# Substitutions in a minibinder against a Chryseobacterium aspartyl protease

The target is an aspartyl protease from Chryseobacterium.

Target sequence: MIRFYDENDPSIEVSGYEKMKLHLIDNYPAVEGSITVNGKEYSGYFGLDSGADDALTIASPYVRKNSLVNTMKTIGKATAQGSDGSVYEMPVVLCPSITFAHKFLYNVPITLSSSTEGIDASEKIAGFFGNAFLKRFNTIIDFKNQFIYFKLNKHLYSEF

Starting minibinder: MKFSLFGIEYDEEEPTLKVGGEEINLDTDEKTNAHIKAEDSSGDEYDVYYELNKDRPIIRIEDA

Predicted starting complex, target first:
Amino acid sequence: MIRFYDENDPSIEVSGYEKMKLHLIDNYPAVEGSITVNGKEYSGYFGLDSGADDALTIASPYVRKNSLVNTMKTIGKATAQGSDGSVYEMPVVLCPSITFAHKFLYNVPITLSSSTEGIDASEKIAGFFGNAFLKRFNTIIDFKNQFIYFKLNKHLYSEF
Amino acid sequence: MKFSLFGIEYDEEEPTLKVGGEEINLDTDEKTNAHIKAEDSSGDEYDVYYELNKDRPIIRIEDA
């Protein structure tokens, strides 16, 4: 028996949403996306972590590989703690443009990780979106078919 | 798949869904529709809708 799913299946009610493939990378849900810095686009898989309070943290291997330090305006610092209790400061910079769910978000504060451990040191995931970013989207998750849907909501204009 | 989004945890290896400390059994033919309010650390509220059975677990998260 052959079964076909219509991507516009009425039982999901996804009118007005952007459909994305939901990937599982090192047990993290992730989607394709990019940041654009000085006219250059940096694409990758970005994890979704609504338990994080920030907008986006770029993983330290991705920061180094793309030489992102000192490419954007520094607007602050974030602190992180290693498993040994050490405390690191990482720059928070103003990212000119993020492409996510076929939408563009501008002037987003992002953290450039220097972590050597955990998800912020991932070699496979470019960065992790936190709740400050994700709350700007109404979200539908289809676990069986591994799709996730996003539609901008009223929080688009909220301060980060 | 195992992840956390808006205080929702999903683990496909154990056919349950964990929401706000509640476990929802996905091993059922019966369709379950539920609605809760969730809150982020900034105090913003969200409507979370569950349209669940073992064949098609759908979660919808909307600004309140």

All structures and binding effects described here are computed predictions, not laboratory measurements.

1. This candidate pairs Y10F with Y46S. Both binder tyrosines sit in strands, with Y10 resting against target F143 and Y46 grazing target K135 and H155. With these substitutions, the binder is predicted to bind far less tightly. No reliable bound arrangement emerges, and the effect of removing the Y10 hydroxyl cannot be separated from that of removing the Y46 ring.

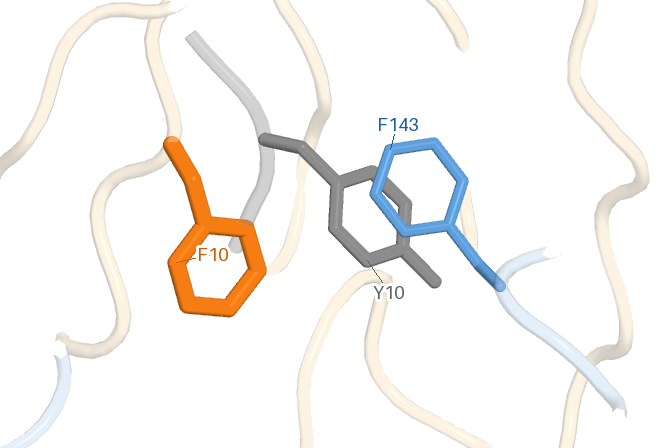
Y10F beside target F143, with the old side chain gray, the new one orange and target residues blue. Here and below, any dashes link polar atoms that lie close in one sampled model; the text follows the consensus of the predictions, so the two can differ.

2. S42Q changes a loop serine that skims target K135. D63G changes a strand residue that contacts target N153 and hydrogen-bonds to N138 and K154. The pair is expected to weaken binding greatly. The complex cannot be placed with confidence; glycine may sacrifice side-chain contacts and loosen the strand, though S42Q could contribute.

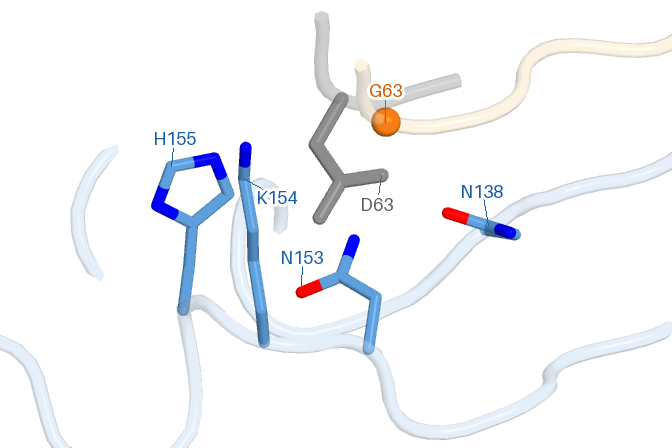
D63G with target N138, N153, K154 and H155.

3. I61T and D63N share a strand, where I61 pairs its backbone with target T139 and D63 hydrogen-bonds to target N138 and K154. The binder's predicted grip is loosened sharply. Its position becomes uncertain, perhaps because it needs hydrophobic bulk at 61, negative charge at 63, or both.

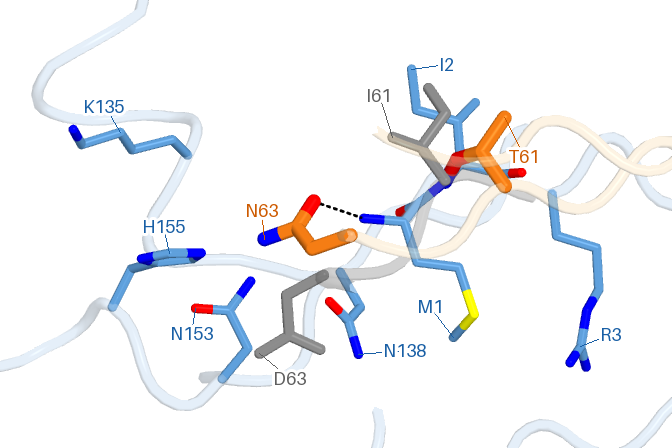
I61T and D63N with target residues including K135, N138, N153 and H155.

4. F3L alters a loop residue lying against target P29, I141 and F143. D40V replaces a strand aspartate that hydrogen-bonds to target N131 and forms a salt bridge with K135. Placed in the running best, they shift predicted binding unfavorably. L3 loses target I141, while V40 only brushes S50 and N131. Valine's inability to make the polar contacts is a plausible cause, as is the smaller side chain at 3.

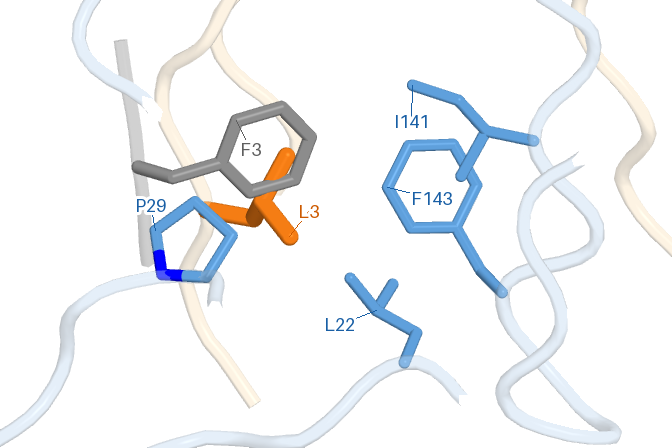
F3L with target L22, P29, I141 and F143.

5. Y10I replaces the ring beside target F143, and D63N neutralizes the aspartate beside target N153 and K154. Introduced into the binder, they give a severely compromised predicted affinity. There is no dependable complex to inspect, but every change so far at 10 or 63 accompanies a large loss, hinting that the original side chains matter.

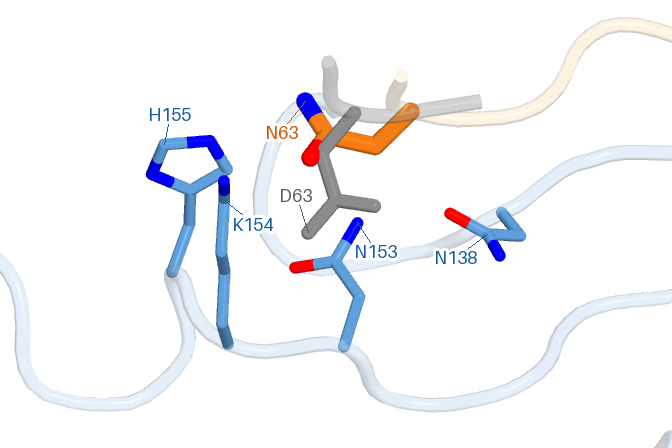
D63N with target N138, N153, K154 and H155.

6. I61L and E62Q alter strand neighbors that meet target T139 and N138, respectively. Once this candidate is considered, binding is expected to fall steeply relative to the running best. No trustworthy placement is found despite the conservative chemistry. Leucine's lower preference for strands or the missing glutamate charge could be responsible.

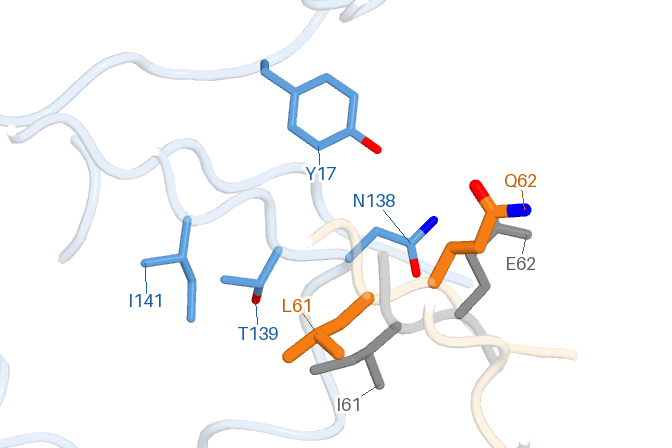
I61L and E62Q with target Y17, N138, T139 and I141.

7. F3M and D40S change the phenylalanine against target P29, I141 and F143 and the aspartate bonded to target N131 and K135. With both, the modelled binder holds about as tightly, and the running best is unchanged. The binder shifts, M3 trades target I141 for L22 and L24, and S40 keeps the N131 hydrogen bond without the salt bridge. Flexible methionine and small, polar serine may preserve what leucine and valine do not.

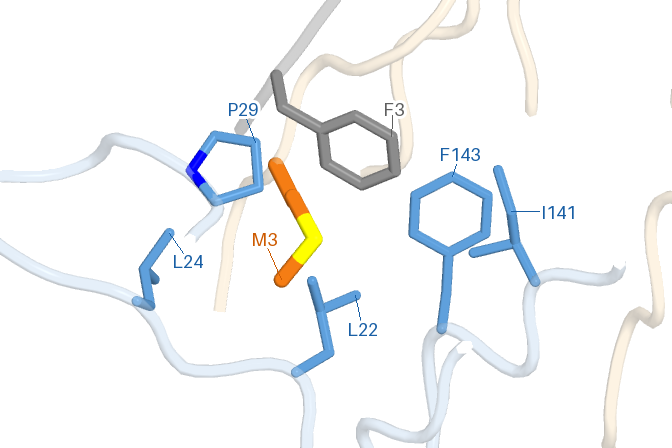
F3M with target L22, L24, P29, I141 and F143.

8. Y46Q replaces the ring at the fringe of target K135 and H155. D55Y changes a loop residue whose backbone hydrogen-bonds to target K144. Together they are expected to weaken binding greatly. No convincing complex forms, as when Y46 becomes serine. Its light contacts hardly explain this, so the ring may support the binder's own fold.

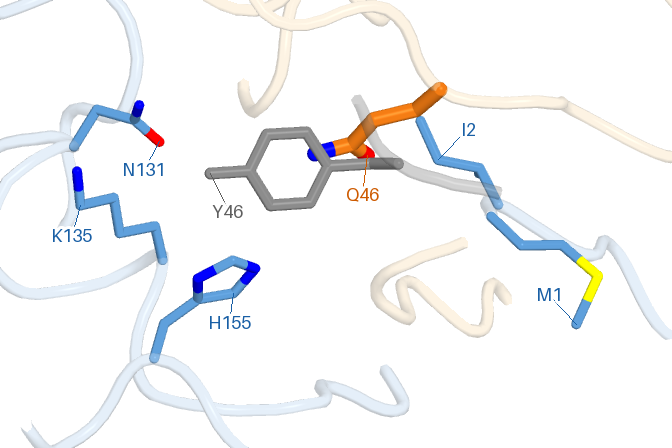
Y46Q with target residues including N131, K135 and H155.

9. The binder is altered by E51R, at a strand position without steady target contact, and D55Y, beside target K144. Its predicted grip stays about the same, and neither is kept. In a shifted arrangement, R51 approaches the like-charged target R3, while binder R56 gains a possibly compensating salt bridge to target D142. Y55 retains the backbone bond, which points toward Y46Q as the trouble in the previous candidate.

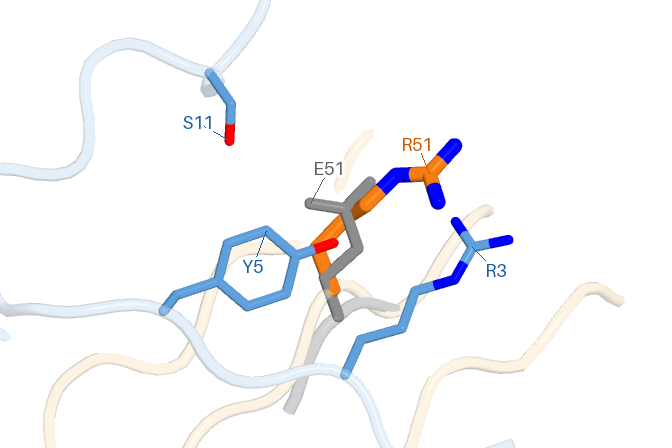
E51R with target R3, Y5 and S11.

10. D11N changes a strand residue with no steady target contact. P57V changes one that pairs with the backbone of target F143 and leans against that residue. Placed in the running best, they shift predicted binding very favorably, and both are carried forward. V57 keeps those contacts and N11 still has none, but the binder resettles, with F3 reaching target L22 and L24 and L5 reaching P29. Valine suits a strand better than proline and may steady the pairing, although D11N could share the credit.

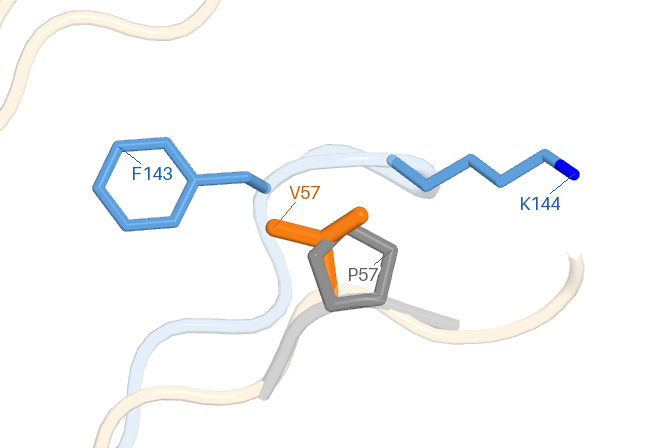
P57V with target F143 and K144.

11. L5V and F6L shrink adjacent loop residues. L5 now touches target L22, P29, L48, I141 and F143, and F6 touches target S50, L134, T139 and I141. Introduced together, they give a compromised predicted affinity. Both new residues contact only target S50, suggesting that the smaller side chains no longer cover this hydrophobic patch.

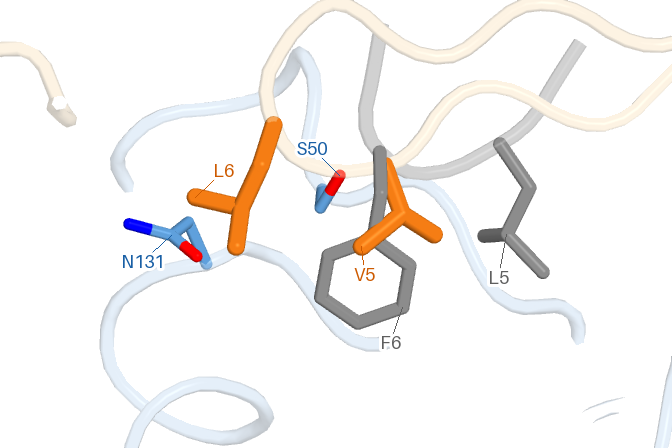
L5V and F6L with target S50 and N131, the old binder superimposed on the new pose.

12. I8T and I61D put polar residues in place of strand isoleucines, I8 against target F143 and I61 paired with target T139. For this candidate, binding is expected to drop far below the running best. The binder docks differently: T8 has no steady contact, and the D61 backbone bonds to target N138 instead. Lost hydrophobic contact and disturbed strand pairing probably both count.

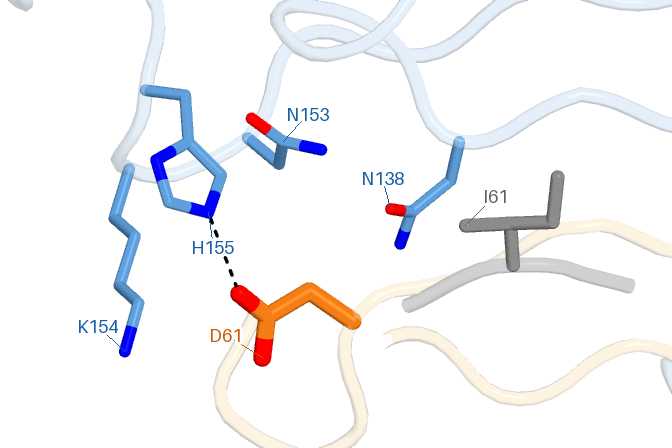
I61D with target N138, N153, K154 and H155, the old binder superimposed on the new pose.

13. D40T replaces the aspartate bonded to target N131 and K135, while I61V trims the residue paired with target T139. With these, the binder is predicted to bind far less tightly. V61 keeps its backbone bond, but T40 merely grazes N131, and binder I8 leaves target F143. The lost polar bonds may matter, as may isoleucine's exact shape at 61.

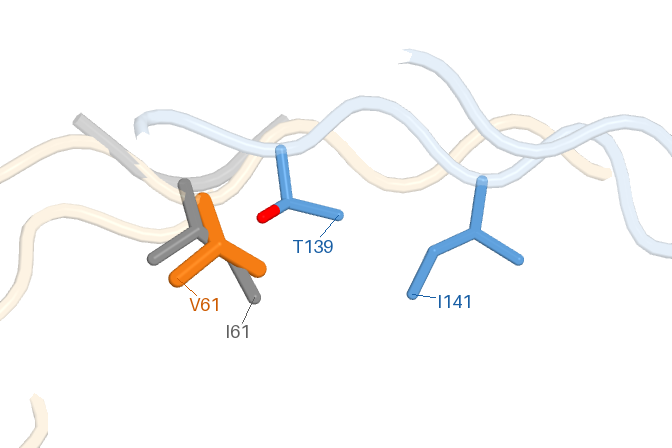
I61V with target T139 and I141.

14. G7D and S42D add acids at loop positions that lightly touch target S50 and K135, respectively. The pair is expected to improve binding and joins the running best. D42 forms a salt bridge with target K135, whereas D7 sits near the like-charged target D49. The binder shifts, bringing E9 onto target N27 and Y28 and Y10 onto L24, as F3 leaves L22 and L24. The new bridge and contacts plausibly outweigh any repulsion, but neither substitution is tested alone.

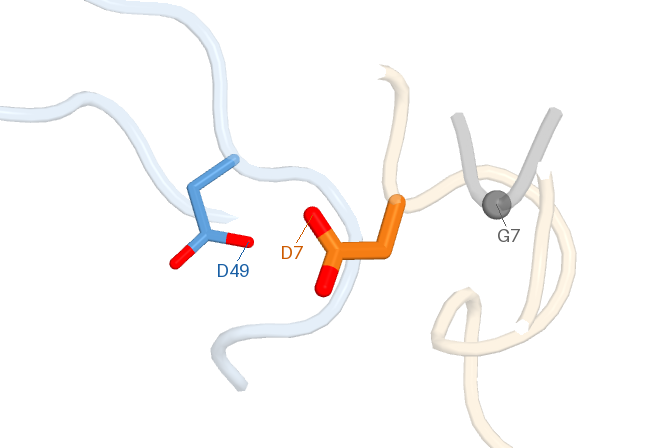
G7D with target D49.

15. The binder is altered by E9I, in the strand against target N27 and Y28, and A64Y, at the terminus whose backbone bonds to target K154. Its predicted grip is thereby loosened. I9 keeps N27 but loses Y28, and Y64 adds no contact. Glutamate's longer reach may suit this surface better.

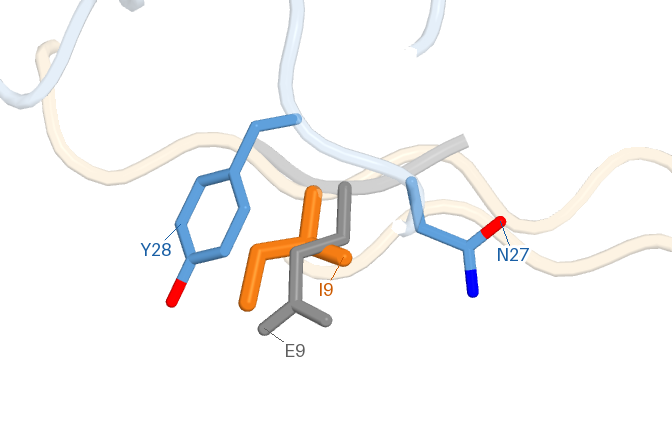
E9I with target N27 and Y28.

16. N11D restores the original aspartate at a position now resting on target N27, and A34K changes a strand residue without steady target contact. Placed in the running best, they shift predicted binding unfavorably. D11 only skims N27, binder E9 loses it, and binder D63 loses a hydrogen bond to target N138. A neutral amide may fit better at 11, though K34, still without steady contact, could act indirectly.

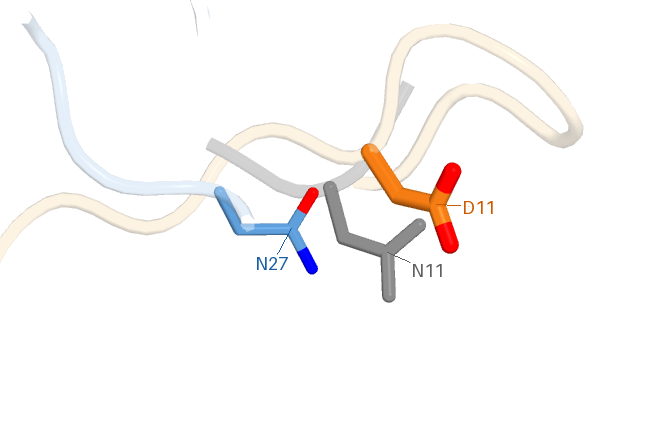
N11D with target N27.

The best design overall carries G7D, D11N, S42D and P57V. It has a confidently modelled interface and is predicted to bind far better than the start.

Final sequence: MKFSLFDIEYNEEEPTLKVGGEEINLDTDEKTNAHIKAEDSDGDEYDVYYELNKDRVIIRIEDA

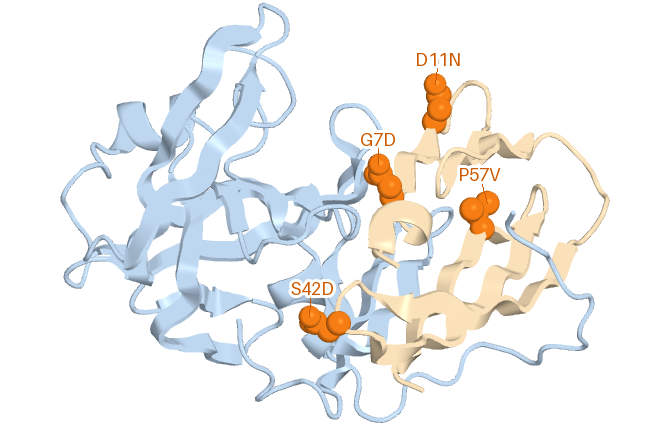
The whole final complex, with the target pale blue, the binder pale orange and side chains that differ from the start as orange spheres.

The predictions favor a binder whose residues 57, 59 and 61 pair backbones with target F143, I141 and T139, with valine at 57, isoleucine at 59 and 61, and D63 meeting target N138, N153 and K154. They also favor hydrophobic side chains around target F143 (binder I8, Y10, L17, V57 and I59) and acids around target K135 (binder D40, D42 and D44), with Y46 alongside. Polar E9 and N11 suit the surface at target N27.

The changes to avoid, all judged from paired substitutions, are replacing binder Y10, Y46, I61 or D63, shrinking L5 and F6 together, and putting valine or threonine at 40. Even conservative swaps at 61 accompany large predicted losses, although that position meets the target through its backbone.